Side-chain swaps in a minibinder against the bacterial chromosome partition protein Smc

The starting design is a 68-residue minibinder that lays three strands and a helix against a helical surface of the bacterial chromosome partition protein Smc. Every structure and outcome here is a computed view of that interface, and none is a laboratory measurement.

Target sequence, possibly a single domain of Smc: MAEQARVLSVEVLEELRAALVLFKQEAAAALSSVALIIERVHVWLDQQERYWKQEIRKREQAVSEARLELQRRKLMQVLDRPPDTTEQEKALRRAQARLEEAERKLRAVKAWIVQWPRAVNEYRPSGQRLADFLEIEMPKLLAWMQGRIEALEAYLATQPPPSATPPASPPAECSSPPADLPS

Starting binder sequence: MKKLILKSIIELERDEDGKTLRLRQRFQLSEDIYYDISIEVNVDSPDQREIFEEAVEAALEAMAKLQS

A model of the two together, with the target as the first chain:
Amino acid sequence: MAEQARVLSVEVLEELRAALVLFKQEAAAALSSVALIIERVHVWLDQQERYWKQEIRKREQAVSEARLELQRRKLMQVLDRPPDTTEQEKALRRAQARLEEAERKLRAVKAWIVQWPRAVNEYRPSGQRLADFLEIEMPKLLAWMQGRIEALEAYLATQPPPSATPPASPPAECSSPPADLPS
Amino acid sequence: MKKLILKSIIELERDEDGKTLRLRQRFQLSEDIYYDISIEVNVDSPDQREIFEEAVEAALEAMAKLQS
């Protein structure tokens, strides 16, 4: 029964085409998501650079103020003894540690501003190759599959009921695609 | 014929030592066949690792907000 085998083949082709349409949609969405991630990381790094530059200025001022307070405490004397500067020394150490943290963060951000575009450039050929396949080759394949499906459906609709002896081949089918079609 | 799965996944991976990070796209074609592409970065310090992970998480959060 060639007619039953052809009906199963149409259904298989329809299912395969539908799966490929979904894959194209998912892969295109994934490429768009990565492109968005690339841009958002760049923007976020620029925002972080501005933020940590501001934090450094604020923390430099805090160190300066802590030094002045320590200096003022050192000039105070009680009964010819040196004043207790323990709290002022601790405050200065804390302010210096916070400044050092901000300086480390800014150096890390600046390093990424240089490194991130390089990593993106190494990725770009792979992403572009997939994008080109999805936008150029897959539409050709999907259209060819749709045409094959429509031709087979039209041929089956013009055939007599299954009890008749079928012809050896369907009416002139359109040309086959290049050899890359899945079987 | 093997069943077609035809899915794609984006995730952040790190090596055991945390020195290499990958933003990986996996394209699963069937149960046994897949194709991976990735953006790979090497980190020289804990601060660089932390900054990159925060950047990626911020980007993923922004994307989730746009899709909701």
């Amino acid at each position: 029964m060639a007619e039953q085998a052809r009906v199963l083949s149409v259904e298989v082709l329809e299912e395969l085409r539908a799966a490929l349409v979904l894959f194209k949609q998912e892969a295109a969405a994934a490429l768009s998501s990565v492109a968005l991630i690339i841009e958002r990381v760049h923007v976020w790094l620029d925002q972080q650079e501005r933020y940590w530059k501001q934090e450094i200025r604020k923390r430099e001022q805090a160190v300066s103020e802590a030094r002045l307070e320590l200096q003022r405490r050192k000039l105070m004397q009680v009964l010819d003894r040196p004043p207790d500067t323990t709290e002022q020394e601790k405050a200065l150490r804390r302010a210096q540690a916070r400044l050092e943290e901000a300086e480390r963060k800014l150096r890390a951000v600046k390093a990424w501003i240089v490194q991130w575009p390089r990593a993106v450039n190494e990725y770009r050929p792979s992403g572009q190759r997939l994008a080109d396949f999805l936008e150029i080759e897959m539409p050709k394949l999907l259209a060819w599959m749709q045409g094959r499906i429509e031709a087979l459906e039209a041929y089956l609709a013009t055939q007599p009921p299954p009890s008749a002896t079928p012809p050896a081949s369907p009416p002139a089918e359109c040309s086959s695609p290049p050899a890359d079609l899945p079987s | 014929m093997k069943k077609l799965i035809l899915k794609s996944i984006i995730e952040l991976e790190r090596d055991e030592d945390g020195k290499t990070l990958r933003l990986r796209q996996r394209f699963q074609l069937s149960e046994d066949i897949y194709y991976d592409i990735s953006i790979e970065v090497n980190v020289d310090s804990p601060d660089q690792r932390e900054i990159f992970e925060e950047a990626v998480e911020a980007a993923l959060e922004a994307m989730a907000k746009l899709q909701s």

At one end, binder Leu6 and Leu29 cover target Phe23. In the middle, binder Ile39 sits among target Ile38, Trp116, Ala119 and Tyr123, while binder Val41 and Phe52 both meet target Trp112 and Trp116. The binder's helix runs past target Ile37 and Trp44, and its Asp47 forms salt bridges with target Arg104 and Lys105. All swaps are in the binder, and each trial is compared with the parent, meaning the best design so far.

Trial 1. Phe27Trp, Ile39Met and Gln48Val are predicted to diminish binding sharply. In the parent, Phe27 lies against target Ala27, Ala30 and Leu130, and Gln48 rests on target Ala108 and Trp112. The variant cannot be placed reliably, so its contacts are unknown. A larger ring may not fit at 27, or flexible methionine may fill the central pocket less well than isoleucine.

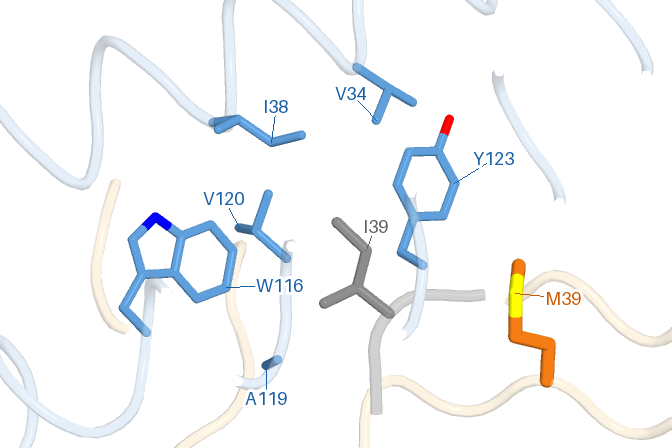
Ile39Met near target Ile38, Trp116 and Tyr123, with the old side chain in gray, the new one in orange and target residues in blue. Throughout, dashed lines are the polar contacts of just the one model drawn; the description keeps to bonds found in a majority of the models.

Trial 2. Gln25Val with Asp47Arg is far inferior by the score. The parent's Gln25 hydrogen bonds to target Tyr123 and the backbone of target Ala30, which a valine side chain cannot do. Arginine at 47 would face the positive charges of target Arg104 and Lys105. Repulsion is a reasonable guess, though there is no trustworthy pose to check.

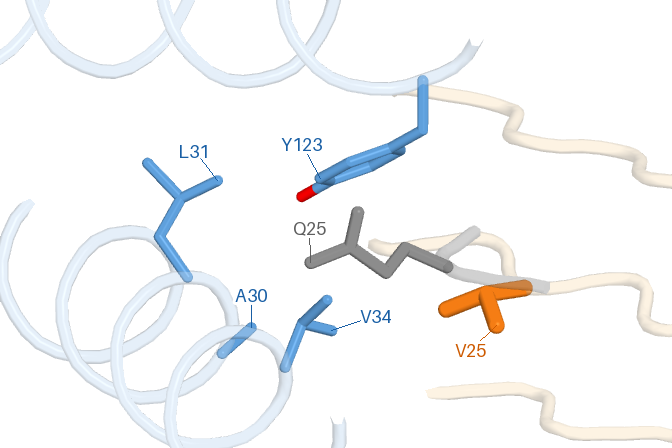
Gln25Val beside target Ala30, Val34 and Tyr123.

Trial 3. Ile10Trp, Phe27His, Glu40Gly and Phe52Asn are predicted to be severely damaging, and the binder's placement becomes uncertain. Tryptophan adds bulk where Ile10 meets target Ile37, two nonpolar contact residues turn polar, and glycine tends to weaken a strand. Any of these could contribute.

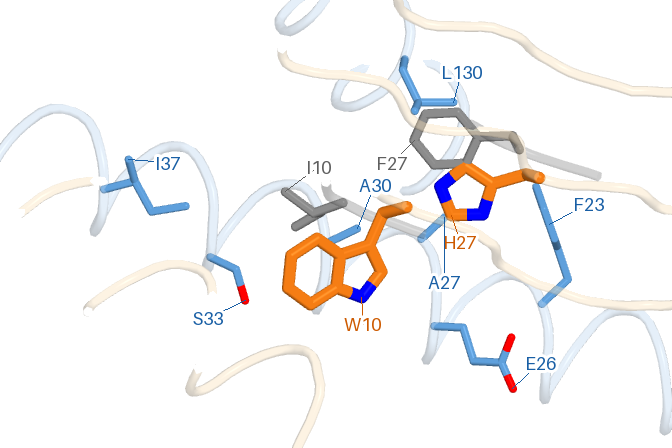
Phe27His and Ile10Trp with target Ala27, Ala30, Ile37 and Leu130.

Trial 4. Leu6Phe and Phe27Leu are predicted to boost binding, and both carry forward. Binder Phe6 keeps target Ala19 and Phe23 and adds Leu22. Binder Leu27 stays on target Ala27 and Ala30, trading Leu130 for Glu26. Fuller coverage of this target helix may outweigh the losses elsewhere, including the hydrogen bond from binder Gln25 to target Ala30.

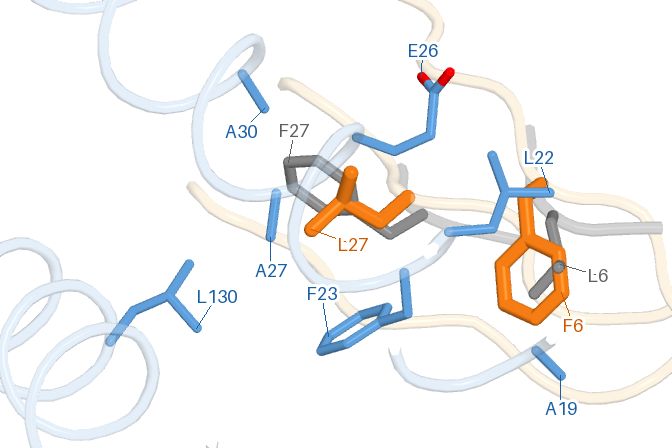
Phe27Leu and Leu6Phe along target Leu22, Phe23, Glu26 and Ala30.

Trial 5. With Phe6Asn, Leu29Ile and Phe52Asn, the design is greatly inferior by the score. No dependable pose emerges. The parent's two phenylalanines cover target Phe23, Trp112 and Trp116, and small, polar asparagine is probably a poor partner for those rings. Isoleucine at 29 also reshapes another side chain facing target Phe23.

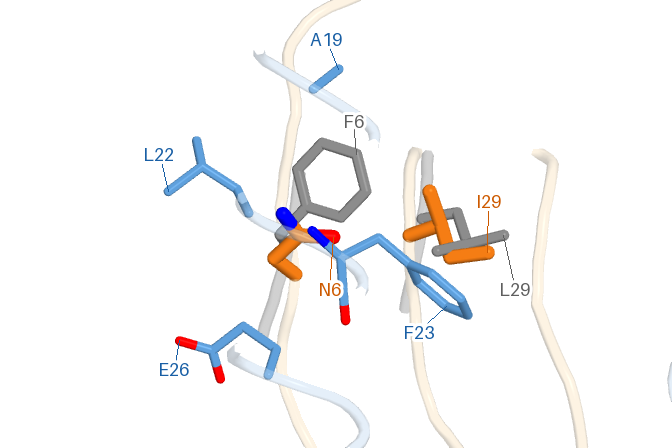
Phe6Asn and Leu29Ile near target Ala19, Leu22 and Phe23.

Trial 6. Gln25Val plus Phe52Ile is predicted to diminish binding greatly. Both put smaller, beta-branched side chains at packing sites, one facing target Ala30 and Val34, the other target Trp112 and Trp116. This parent may have little contact to spare, but the variant's docking is too uncertain to show a cause.

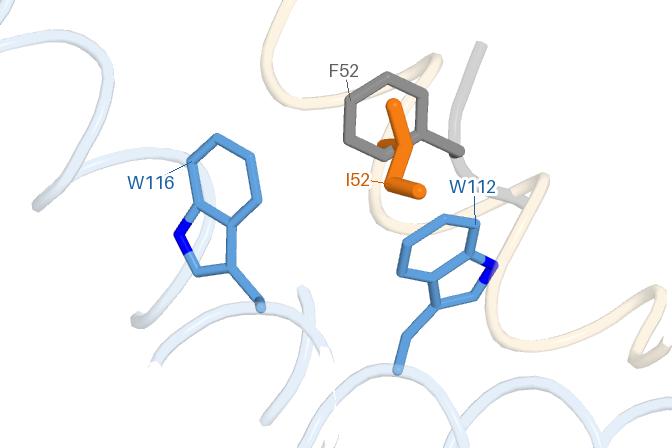
Phe52Ile beside target Trp112 and Trp116.

Trial 7. The combination of Leu29Met, Asp47Trp, Gln48Leu and Leu60Val is predicted to be highly damaging. Tryptophan cannot replace the salt bridges from binder Asp47 to target Arg104 and Lys105, which makes it a plausible culprit. With four swaps and no reliable complex, however, the blame cannot be assigned.

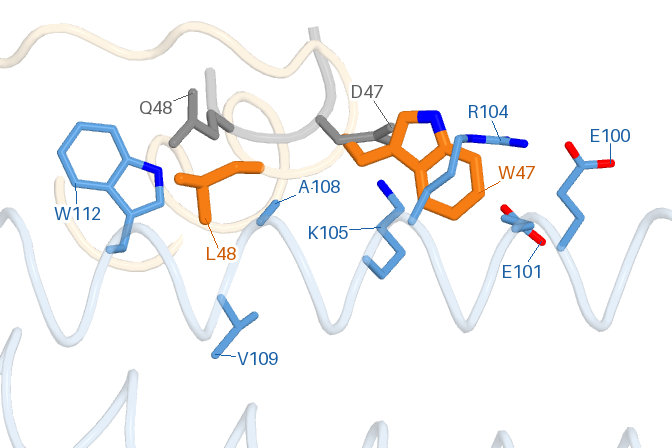
Gln48Leu and Asp47Trp near target Arg104, Lys105, Ala108 and Trp112.

Trial 8. Phe52Val and Ala59Phe leave the design far inferior by the score, with no settled position on the target. Valine offers less surface to target Trp112 and Trp116. Meanwhile, the parent's Ala59 already reaches target Ile37 and Arg40 with just a methyl group, so a phenyl ring may push the helices apart.

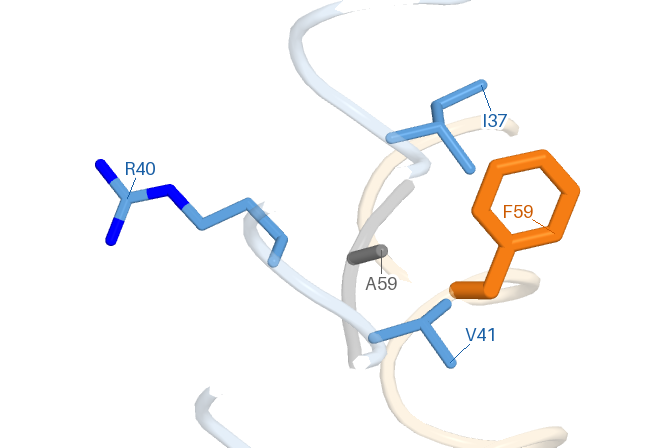
Ala59Phe facing target Ile37, Arg40 and Val41.

Trial 9. Lys7Arg, Ser38Thr and Ala62Glu are predicted to be advantageous, and all three join the parent. Binder Ala62 simply rests against target Arg40, whereas glutamate keeps that contact and adds a salt bridge. This is the likeliest source of the gain, although it is not tested alone. Before and after, binder position 7 has no consistent target contact and position 38 only grazes target Tyr123.

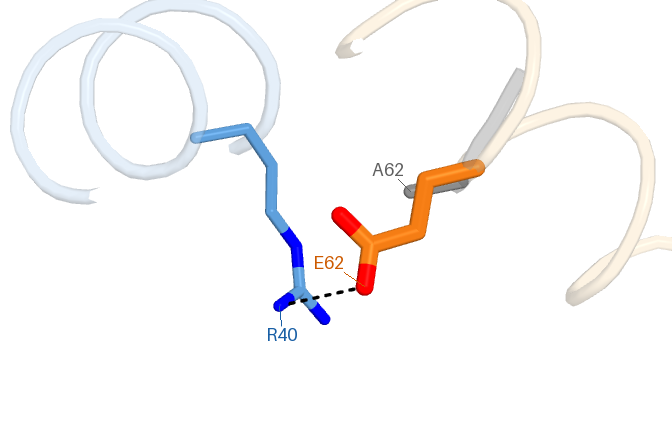
Ala62Glu next to target Arg40.

Trial 10. Ile37Leu, Val43Pro, Asp47Glu and Gln48Glu give a design that is superior by the score and becomes the parent. Binder Leu37 retains target Ala30, Tyr123 and Leu130 and also reaches Leu31 and Val34, suggesting a better fit between the helices. Binder Pro43 stays on target Trp112, and the longer Glu47 keeps both salt bridges while lying against target Arg104. Binder Glu48 preserves the backbone hydrogen bond to target Trp112, adding contact with target Ala111 and a hydrogen bond to target Gln115. The credit may well be shared.

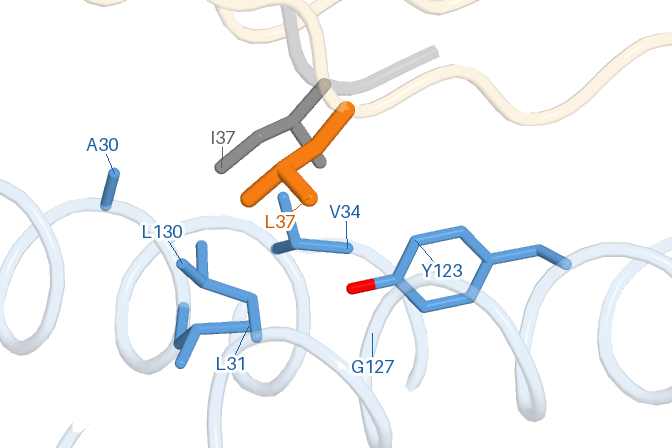
Ile37Leu among target Ala30, Leu31, Val34, Tyr123 and Leu130.

Trial 11. Ile39Asp with Ala58Tyr is predicted to diminish binding drastically. Aspartate would bury a charge in the largely nonpolar pocket around target Ile38 and Trp116, and tyrosine needs far more room than the alanine lying against target Trp44. Both explanations are inferred from the parent, since the variant has no credible pose.

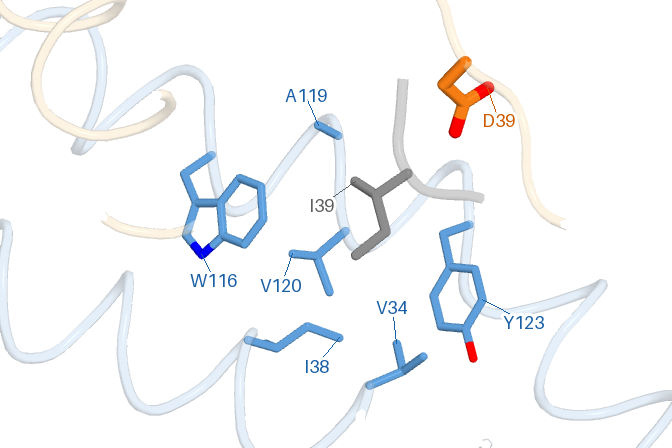
Ile39Asp with target Ile38, Trp116, Ala119 and Tyr123.

Trial 12. Gln25Val, Phe52Ile and Leu66Ala are predicted to be tolerated, with essentially no change, so the parent stays. Binder Val25 still meets target Ala30 and Val34, and binder Ile52 still meets target Trp112 and Trp116. Position 66 gives up only marginal contacts, and binder Glu48 loses its bond to target Gln115. The first two swaps are those of trial 6, so the improved parent may be cushioning them, though an effect of Leu66Ala cannot be excluded.

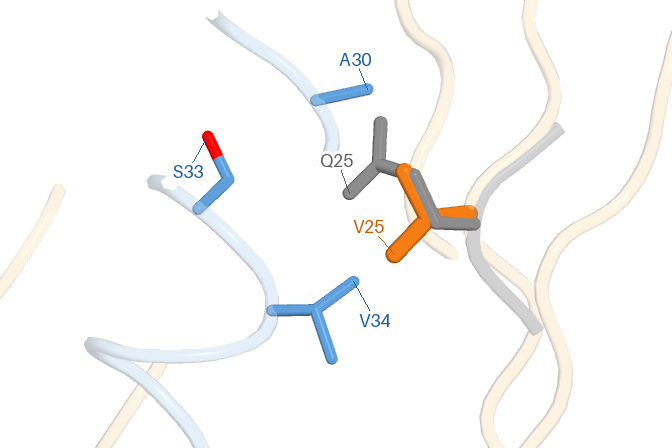
Gln25Val near target Ala30, Ser33 and Val34.

Trial 13. Val41Gln, Ile51Ala and Ala55Gly are predicted to be very damaging, leaving the docking unresolved. In the parent, Val41 touches target Trp112 and Trp116, Ile51 touches target Ala108, Val109 and Trp112, and Ala55 touches target Trp44. Making the first polar and trimming the others probably hollows out this hydrophobic patch, and glycine may also loosen the binder's helix.

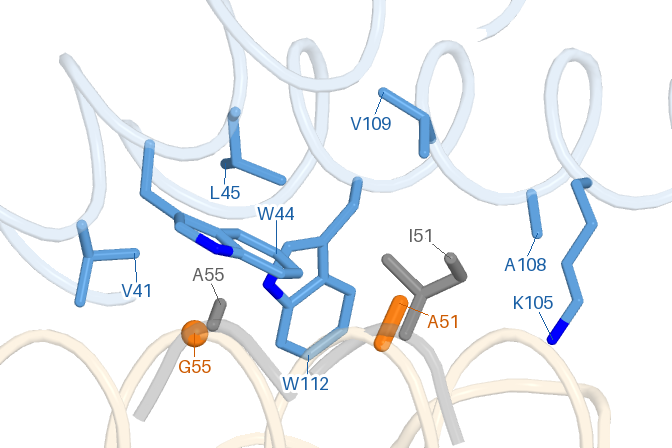
Ile51Ala and Ala55Gly opposite target Trp44, Val109 and Trp112.

Trial 14. After Phe6Trp, Leu37Tyr and Glu48Ser, the design is far inferior by the score. Binder Trp6 keeps only target Glu26, and binder Tyr37 keeps only target Leu130, suggesting that the larger rings cannot settle where their predecessors sit. Binder Ser48 hydrogen bonds to target Trp112 but loses the glutamate's packing and its bond to target Gln115.

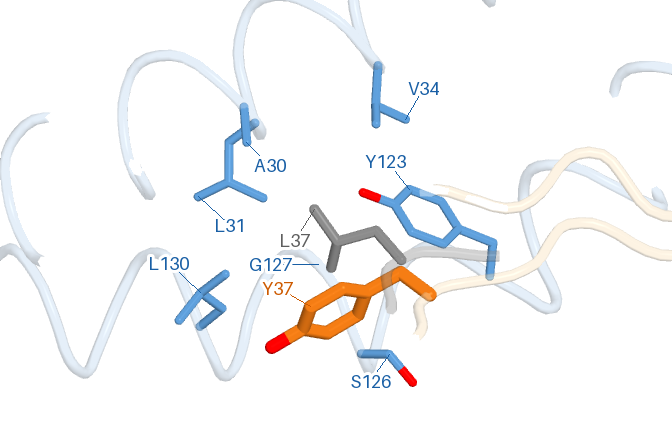
Leu37Tyr with target Leu31, Val34, Tyr123 and Leu130.

Trial 15. Thr38Asn, Glu54Tyr and Ala59Tyr are predicted to diminish binding steeply, and no convincing pose results. The parent's Glu54 leans on target Trp44 and forms a salt bridge with target Lys105, which tyrosine cannot make. Position 59 again receives a ring, so crowding could be a factor here and in trial 8.

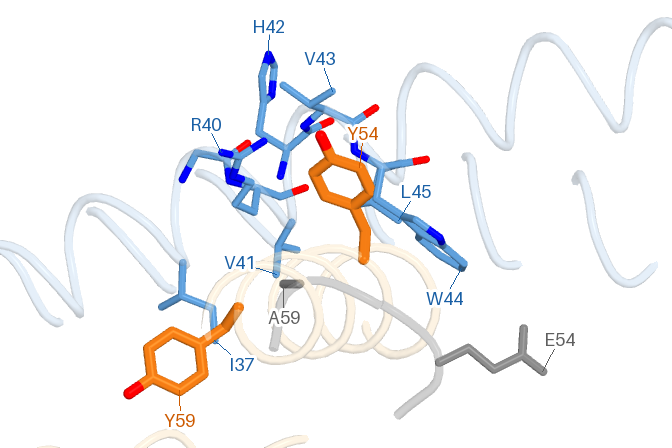
Ala59Tyr and Glu54Tyr near target Ile37, Arg40 and Trp44.

Trial 16. Val41Leu, Pro43Val, Glu48Asp and Phe52Ile come out about level by the score and are not kept. Binder Leu41 and Ile52 both maintain contact with target Trp112 and Trp116. Binder Val43 only brushes target Trp112, while the shorter Asp48 keeps the backbone hydrogen bond to it but loses target Ala111 and Gln115. As in trial 12, the bond to target Gln115 looks dispensable.

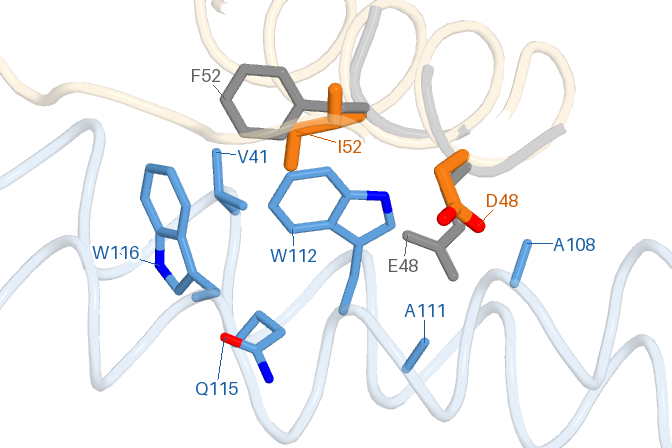
Glu48Asp and Phe52Ile around target Trp112, Gln115 and Trp116.

Trial 17. Glu40Phe with Glu47Ser is predicted to be strongly damaging. Binder position 40 hardly reaches target Ala119 with either side chain. Serine at 47 loses the salt bridges to target Arg104 and Lys105 and merely skims target Ala108. That loss is the more evident explanation, and it agrees with trials 2 and 7.

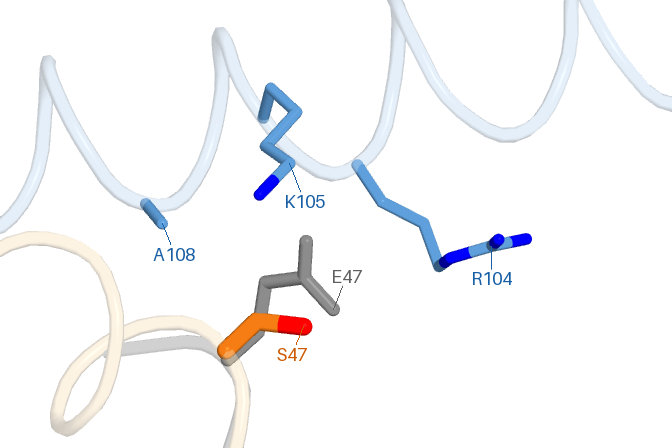
Glu47Ser beside target Arg104, Lys105 and Ala108.

Trial 18. Leu23Ala, Glu40Tyr and Val56Ile are inferior by the score, by a wide margin. Alanine gives up binder Leu23's contact with target Ile37, and binder Leu60 loses the same partner. Positions 40 and 56 remain peripheral, so uncovering target Ile37 may be the cost. Still, every variant replacing binder Glu40 fares badly, and it could have a role the contacts do not reveal.

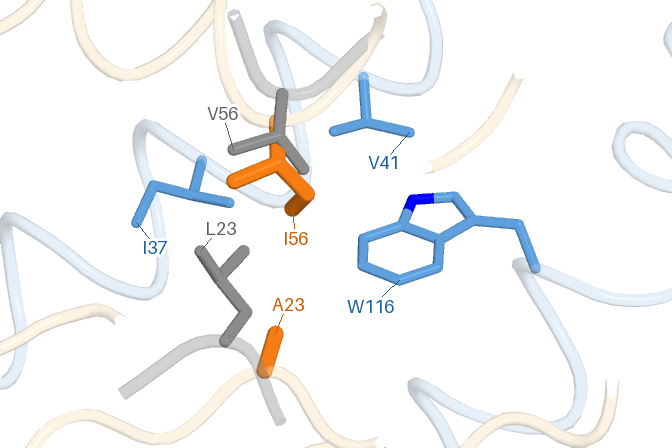
Leu23Ala and Val56Ile with target Ile37, Val41 and Trp116.

The best design overall is the one from trial 10, which is far superior to the start by the score and has a confidently predicted interface. It carries Leu6Phe, Lys7Arg, Phe27Leu, Ile37Leu, Ser38Thr, Val43Pro, Asp47Glu, Gln48Glu and Ala62Glu.

Final binder sequence: MKKLIFRSIIELERDEDGKTLRLRQRLQLSEDIYYDLTIEVNPDSPEEREIFEEAVEAALEEMAKLQS

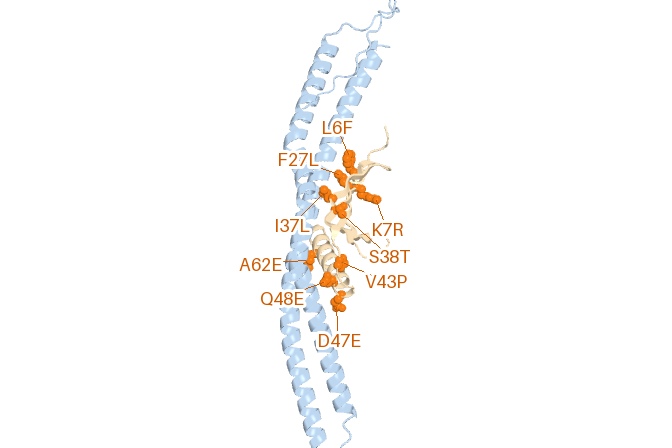
The whole final complex, with the target in pale blue, the binder in pale orange and side chains that differ from the start as orange spheres.

Because the swaps always come in groups, preferences at single positions are inferences. The predictions favor a continuous, closely fitted hydrophobic face. Binder Phe6, Leu27 and Leu29 surround target Phe23, binder Leu37 and Ile39 fill the groove beside target Tyr123, and binder Ile10, Leu23, Leu60 and Met63 cover target Ile37. Around target Trp112 and Trp116, they favor nonpolar side chains at binder positions 41, 51 and 52, with leucine at 41 and isoleucine at 52 tolerated in the final background.

At the edges, the predictions favor acids facing the target's basic residues: binder Glu47 for target Arg104 and Lys105, binder Glu54 for target Lys105, and binder Glu62 for target Arg40. Binder position 48 accepts glutamate or aspartate against target Trp112. The changes to avoid in the binder, by these predictions, are losing the acid at 47, putting polar or charged groups at 6, 39, 41 or 52, trimming 23 or 51 to alanine, oversizing 6 or 37, and replacing the close-fitting alanines at 58 and 59 with aromatic rings.